A patch of leucines, prolines and phenylalanine, bordered by acidic side chains, poses a double problem for a binder: it has to cover the greasy surface without stranding polar groups away from water. Here the patch belongs to a DUF333 domain-containing protein from Micrococcales, and the binder is a nanobody. Every structure and binding effect below is a computational prediction, with no experimental measurement behind it.

The target sequence: MGRIRRMVGVGLLAGASLGLAACSEPAAPPAASDPATSAADMAEAATYCEQKGGEVQQRQPAWRTNLAEEDWVPLGDPVAVCRFQTLDDEADSRIYVDLVTISSDEPTLAALAYLSRAEIPDDPPGNPASALCSSLGGTTSFGPSADGGGLTSADDPDDPVVAPCTFADGSFIDEWGIAYYGEGTVRGIDLSGVFSFDRSTLPEVF

The starting nanobody: DVQLVESGGGLVQPGGSLRLSCAASESIVSKYFMAWYRQGPGEQRELVAVILTTGSTIYADSVKGRFTISRDNAKNMVYLLMSNLRPEDTAVYYCNRLFRGPWGQGTQVTVSS

Computed backbone of the complex, before any changes:
Amino acid sequence: MGRIRRMVGVGLLAGASLGLAACSEPAAPPAASDPATSAADMAEAATYCEQKGGEVQQRQPAWRTNLAEEDWVPLGDPVAVCRFQTLDDEADSRIYVDLVTISSDEPTLAALAYLSRAEIPDDPPGNPASALCSSLGGTTSFGPSADGGGLTSADDPDDPVVAPCTFADGSFIDEWGIAYYGEGTVRGIDLSGVFSFDRSTLPEVF
Amino acid sequence: DVQLVESGGGLVQPGGSLRLSCAASESIVSKYFMAWYRQGPGEQRELVAVILTTGSTIYADSVKGRFTISRDNAKNMVYLLMSNLRPEDTAVYYCNRLFRGPWGQGTQVTVSS
Repeated sequence: MGRIRRMVGVGLLAGASLGLAACSEPAAPPAASDPATSAADMAEAATYCEQKGGEVQQRQPAWRTNLAEEDWVPLGDPVAVCRFQTLDDEADSRIYVDLVTISSDEPTLAALAYLSRAEIPDDPPGNPASALCSSLGGTTSFGPSADGGGLTSADDPDDPVVAPCTFADGSFIDEWGIAYYGEGTVRGIDLSGVFSFDRSTLPEVF
Repeated sequence: DVQLVESGGGLVQPGGSLRLSCAASESIVSKYFMAWYRQGPGEQRELVAVILTTGSTIYADSVKGRFTISRDNAKNMVYLLMSNLRPEDTAVYYCNRLFRGPWGQGTQVTVSS
């Protein structure tokens, strides 16, 4: 007996039915969890990432990533990141950044956090990079307990789980990438030359 | 060092409005990105709003459309106009340069019926 029901709010669905609202943009995922970003903007951001020598990845936010992989709990929709790896054959390091943050013509909070070169707080209570993230007003939490969460990928054996620092505008960046940069060490590549926005708009002392 | 004094907090009913003020001891408001943060009971301090030196603003998703950050460079003041307040906005609110400490005492905002 599903006849009317599924047609119902549907009679003449001439578009009226369902909360006209929600259904106008079917399946367009909130690619960059925060800035309202269209599919065209994400394609442009992906192109920019690759043009700068990065690798675009889709990553699944998950909780309980400190446990065995079969116990990981997915949280929400996949997000897009840009991965940069050192081109130098001496030290192998990587940095992961929210895809939109790399290509945005306005700075995101993640970009500003990186450029601030903030240093790890004295005597951090636990993970130093997470402590820095919190001191900047960001969060590293995924799920209710915040334990063992991150951005996961089955296709990246180097970093199956990446811990981001996420900011209020929804932008995010590898927490260790920020932490090392504040201590004078570049992970992956130096993002200060990669961000698309005009650096001349930043305050001189930032 | 720079000193920042927050004021304007208080007890307000849900749906109400408050305007917070931040007075800086030095002429910094025009030179730095300025921000409001808040810290709820048992929570970590979080960014709420940022005003860039260009005048552009960035807001936490939880307050977008309800809060407005502004500044008065001549008076060396930063403001946060909060409208349509909700119980979850209850926190101590702090003003500072973006990503900088140390912190003042803040101003308490309590939203309760």

Residues are numbered sequentially along each chain, not by an antibody scheme. At the outset, the nanobody's Phe33 (CDR1) and Leu98 and Phe99 (CDR3) gather around target Leu112, while its Leu47 (framework) and Ile58 (CDR2) meet target Leu109. Each step mutates the parent, the best nanobody so far.

What do two phenylalanines do in CDR1? Lys31Phe/Tyr32Phe is a far poorer predicted binder. In the parent, Lys31 grazes target Pro203 and Tyr32 rests on target Val205. The variant has no reliable docked position, so contacts cannot explain the loss.

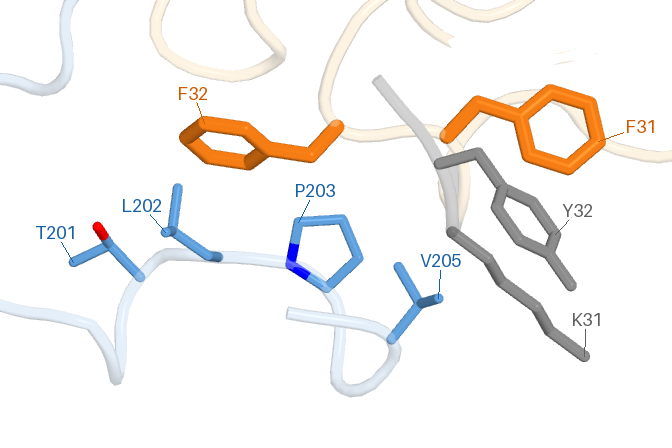
Lys31Phe/Tyr32Phe near target Pro203 and Val205, with old side chains gray, new ones orange and target residues blue. Each close-up shows one of several predicted models, with close polar atoms joined by dashes; the description keeps to bonds found in a majority of the models.

Does a methyl group matter in CDR2? Thr54Ser is predicted to be neutral. A faint contact with target Thr201 disappears, as does the hydrogen bond from the nanobody's Arg100 to the target Val205 backbone, suggesting that neither contributes much.

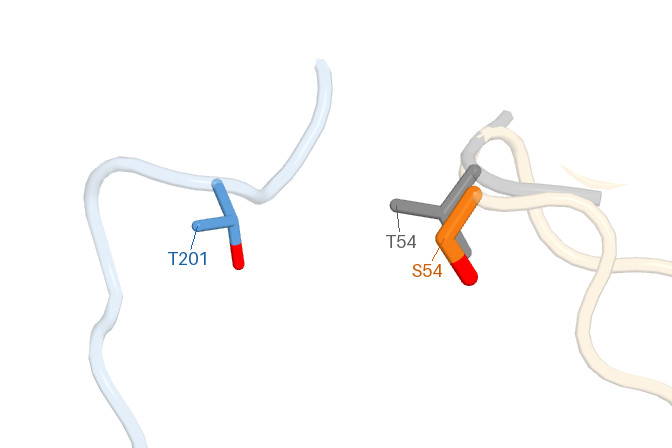
Thr54Ser beside target Thr201.

How does a ring compare with arginine in CDR3? Arg100Tyr is predicted to weaken binding. Tyrosine gives up the backbone hydrogen bond and only brushes target Val205. Since the previous step lost that bond harmlessly, an awkward fit for the ring may matter more.

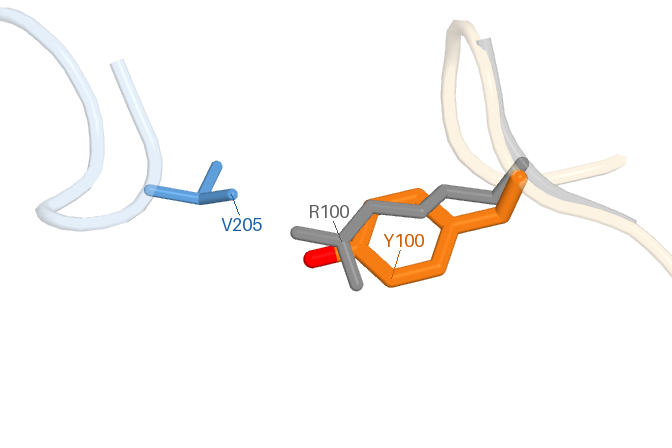
Arg100Tyr near target Val205, with the old binder overlaid on the new pose.

What about bulk and charge together in CDR2? Leu52Trp/Ile58Lys leaves predicted binding about the same. Tryptophan lies against target Leu109 and Leu112, where leucine made only glancing contacts. Lysine forms a salt bridge with target Asp169 but abandons isoleucine's contact with target Leu109. Gains and losses may cancel, and the parent stays.

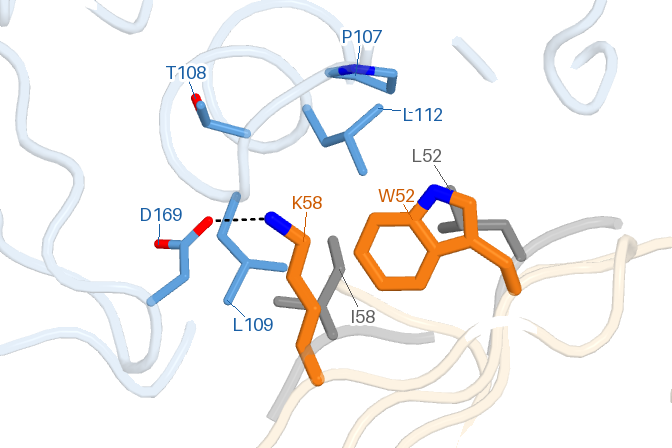
Leu52Trp/Ile58Lys among target Pro107, Leu109, Leu112 and Asp169.

How does position 98 in CDR3 respond to a charge? With Leu98Lys, the nanobody is predicted to bind much more weakly. Leucine sits against target Leu112, whereas lysine ends up skimming target Asp158 in a different binding orientation. The likely cause is the cost of burying a charge against hydrocarbon.

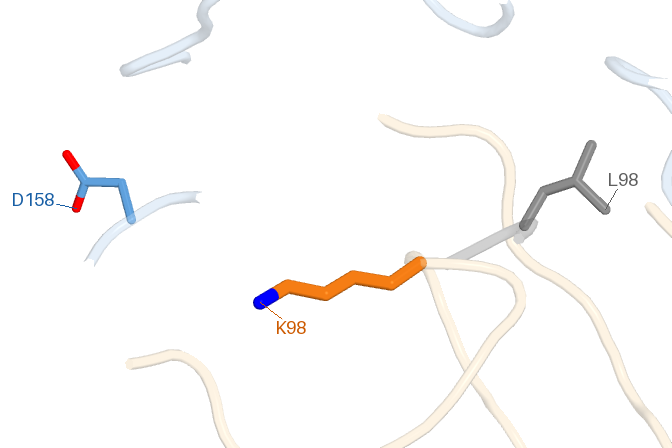
Leu98Lys near target Asp158, with the old binder overlaid on the new pose.

What follows from an acid in CDR2 and a different base in CDR3? Tyr59Asp/Arg100Lys underperforms in silico. Lysine leans on target Val205 without arginine's hydrogen bond. Tyr59 lightly touches target Ala168 and Asp169, and aspartate keeps only the former. Repulsion from the target's aspartate is plausible, but neither mutation is isolated.

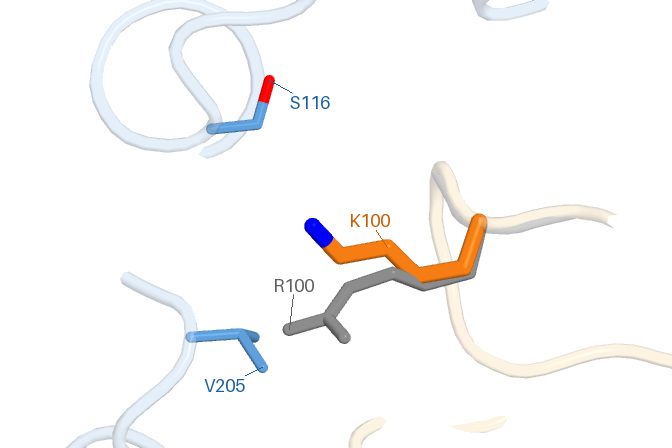
Arg100Lys with target Ser116 and Val205, the old binder overlaid on the new pose.

What happens when both interface phenylalanines change? Phe33Asp/Phe99Trp is predicted to be strongly deleterious. In the parent, Phe33 covers target Leu112, Leu202, Pro203 and Phe206, while Phe99 nestles among target Leu112, Ala113, Leu136, Phe167 and Phe206. No convincing complex emerges for the variant. A carboxylate in such oily surroundings is the natural suspect, though tryptophan could contribute.

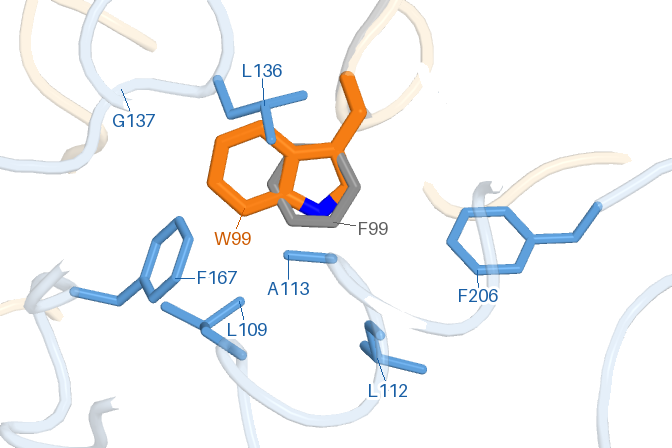
Phe99Trp among target Leu112, Leu136, Phe167 and Phe206, with the variant overlaid on the parent's pose.

How do two serines fare in CDR1? Lys31Ser/Tyr32Ser is a better predicted binder and becomes the parent. Both serines just reach target Pro203, the tyrosine's contact with target Val205 is gone, and Arg100 loses its hydrogen bond. These contacts do not explain the gain, although small polar residues may let the loop settle more easily.

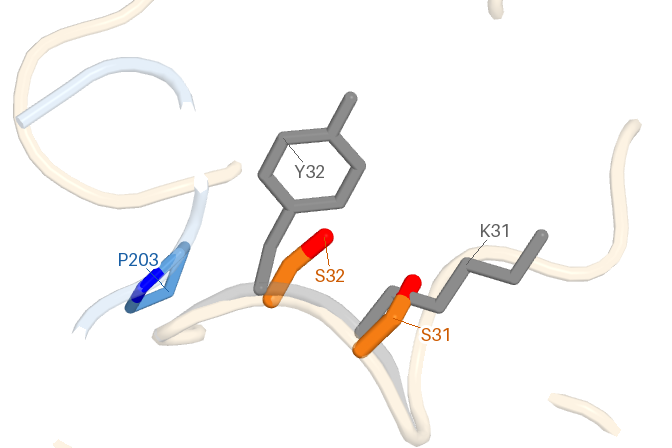
Lys31Ser/Tyr32Ser beside target Pro203, with the old binder overlaid on the new pose.

Is a branched side chain equivalent to a ring at position 99? Phe99Ile is predicted to weaken binding sharply. The parent's ring fills a hollow lined by target Leu109, Leu112, Ala113, Ser116, Leu136, Phe167 and Phe206. With isoleucine there is no dependable binding mode, so hydrophobicity alone seems insufficient without the ring's size and shape.

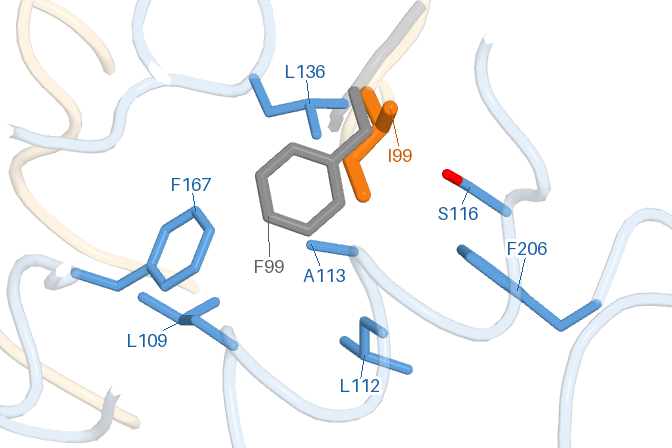
Phe99Ile amid target Leu109, Leu112, Leu136, Phe167 and Phe206.

What does histidine in CDR2 do alongside lysine in CDR3? Ser56His/Arg100Lys outperforms the parent in silico and replaces it. Histidine reaches target Glu106, where serine had no steady partner, and lysine drops arginine's faint contact with target Val205. The nanobody shifts, bringing framework Ala60 and Asp61 against target Ala168 and Asp169, with a backbone hydrogen bond from Asp61 to Ala168. Meanwhile, Leu98 leaves target Leu109 and Phe99 leaves target Phe167. Histidine's reach may help, but the credit belongs to the pair.

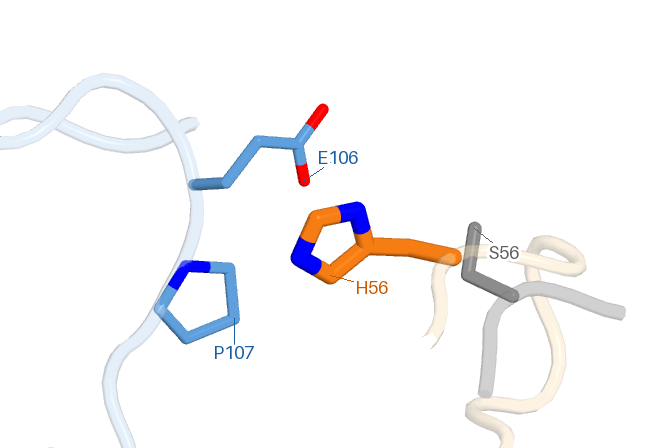
Ser56His beside target Glu106 and Pro107.

How does the interface take a larger ring and a flexible thioether? Phe33Trp/Ile58Met is predicted to bind far more weakly. Tryptophan adds target Leu112 to phenylalanine's contacts, and methionine trades target Asp169 for Thr108 and Leu112. The nanobody's His56 loses target Glu106. Crowding around target Leu112 could be responsible, so extra contact need not mean better fit.

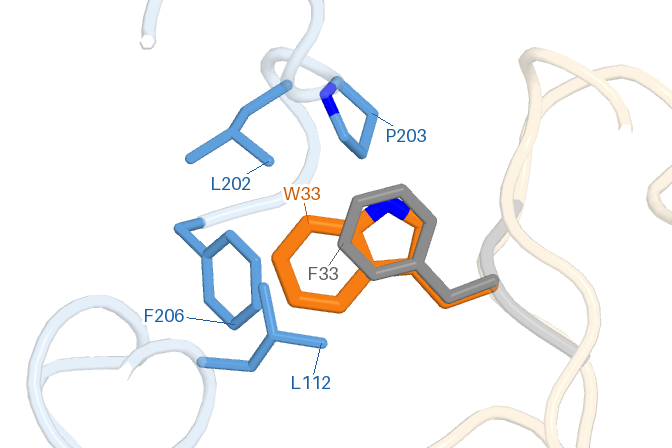
Phe33Trp against target Leu112, Leu202, Pro203 and Phe206.

What is the effect of two aromatics in CDR2? Leu52Phe/Ile58Tyr underperforms badly in silico. Position 52 moves from target Pro107 to Leu112, and tyrosine adds target Pro29 to isoleucine's partners. The nanobody shifts, and although Lys100 gains target Val205, its Leu47, His56 and Ala60 lose their footholds. Together the rings seem to push this face out of register.

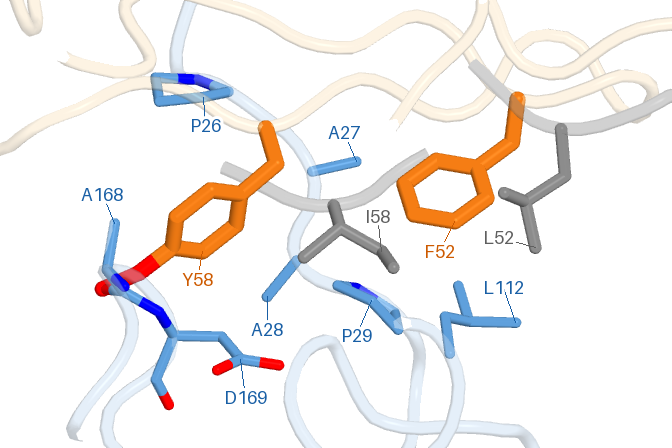
Leu52Phe/Ile58Tyr near target Pro29, Leu112, Ala168 and Asp169.

What does a carboxylate do at position 54? Thr54Asp makes no real difference to predicted binding. Where threonine grazed target Thr201, aspartate hydrogen-bonds to it and also touches target Leu202. The new bond may merely repay the cost of taking a carboxylate out of water, and it is not carried forward.

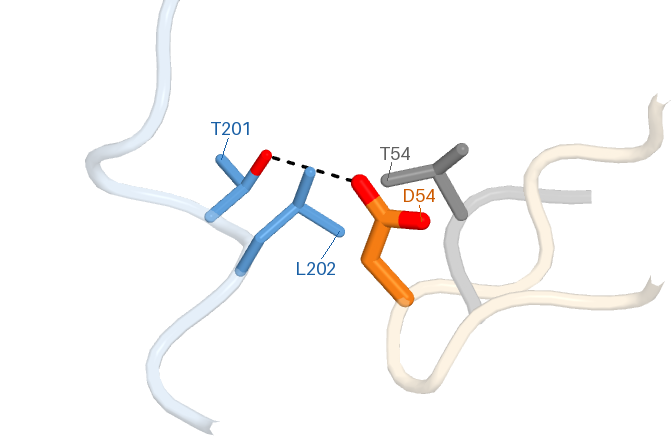
Thr54Asp with target Thr201 and Leu202.

Does position 33 need its ring? Phe33Ile is predicted to strengthen binding, giving a new parent. Isoleucine keeps target Pro203 and Phe206 but releases Leu202. The nanobody's Leu52 now meets target Leu112 and Leu202, and its Thr53 hydrogen-bonds to the target Thr201 backbone. A smaller hydrophobe apparently lets CDR2 close in.

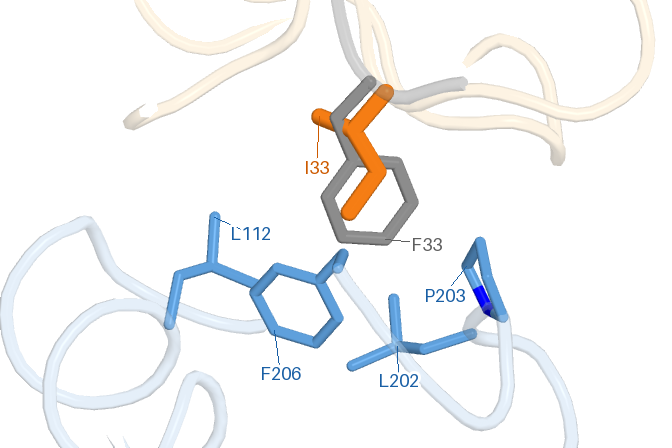
Phe33Ile among target Leu112, Leu202, Pro203 and Phe206.

What do two conservative swaps do to CDR3? Leu98Ile/Lys100Arg performs about like the parent in silico, and neither mutation is kept. With a shift in docking, position 98 exchanges target Leu112 for Phe206, which arginine touches more lightly than lysine did. Position 98 still has a nonpolar partner, which may explain the tolerance.

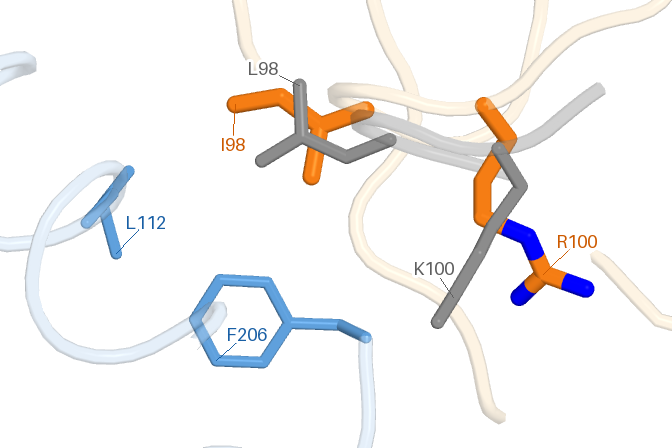
Leu98Ile/Lys100Arg near target Leu112 and Phe206.

How does tryptophan at 99 behave with an amide at 59? Tyr59Asn/Phe99Trp is predicted to be neutral, leaving the parent in place. Asparagine remains marginal, near target Asp169. Tryptophan retains phenylalanine's partners and adds a hydrogen bond to the target Leu136 backbone. The hollow thus appears to accept a larger ring, which points toward aspartate as the trouble in Phe33Asp/Phe99Trp, though that had a different parent.

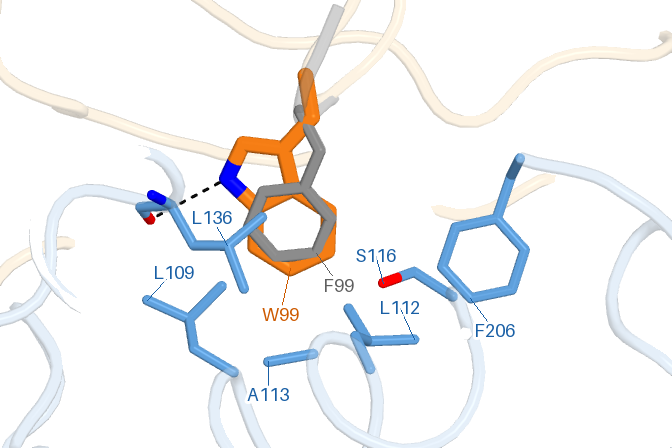
Phe99Trp amid target Leu112, Ala113, Ser116, Leu136 and Phe206.

Does arginine behave like lysine at position 98? Leu98Arg is a much poorer predicted binder. Leucine rests on target Leu112, while the variant finds no credible placement. As with lysine, a charge probably cannot substitute for that nonpolar contact.

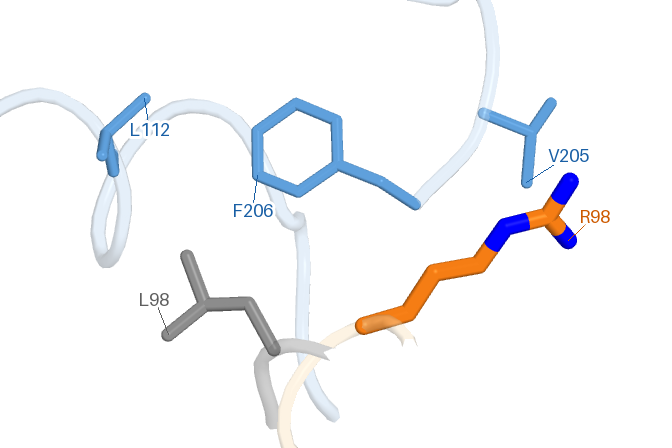
Leu98Arg near target Leu112, Val205 and Phe206, with the variant overlaid on the parent's pose.

The best design carries Lys31Ser/Tyr32Ser/Phe33Ile/Ser56His/Arg100Lys. It is a far better predicted binder than the starting nanobody, with a confidently modelled interface.

Its sequence: DVQLVESGGGLVQPGGSLRLSCAASESIVSSSIMAWYRQGPGEQRELVAVILTTGHTIYADSVKGRFTISRDNAKNMVYLLMSNLRPEDTAVYYCNRLFKGPWGQGTQVTVSS

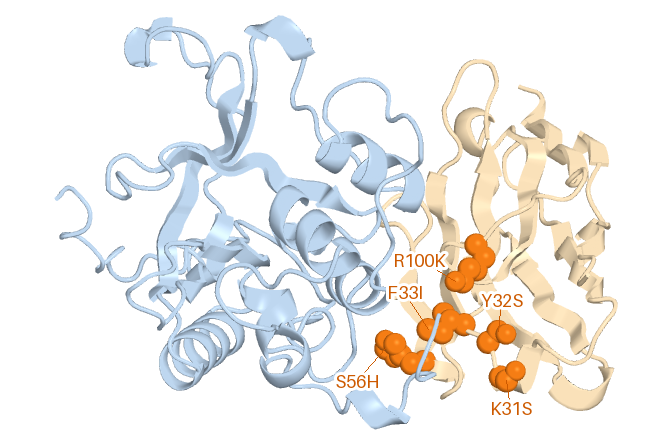
The final complex, with the target pale blue, the binder pale orange and side chains that differ from the start as orange spheres.

For this target, the predictions favor a well-fitted hydrophobic center. The nanobody needs an aromatic ring at 99 in the hollow around target Leu112, Leu136 and Phe206, an aliphatic residue at 98, and a compact hydrophobe at 33 against target Pro203 and Phe206. Its Leu47, Val50 and Ile58 cover target Leu109, while Leu52 spans target Pro107, Leu112 and Leu202.

Around that center, the predictions favor serines at 31 and 32 and histidine at 56 with lysine at 100, each supported only as a pair. Hydrogen bonds from the nanobody's Thr53 and Asp61 to the target backbone line the rim, and position 54 is permissive. They argue against positive charge at 98, isoleucine at 99, tyrosine at 100 and, less certainly, charge or extra bulk at 33. Paired aromatics at 31 and 32, or at 52 and 58, are also best avoided, and an added salt bridge or hydrogen bond is no guarantee of tighter predicted binding.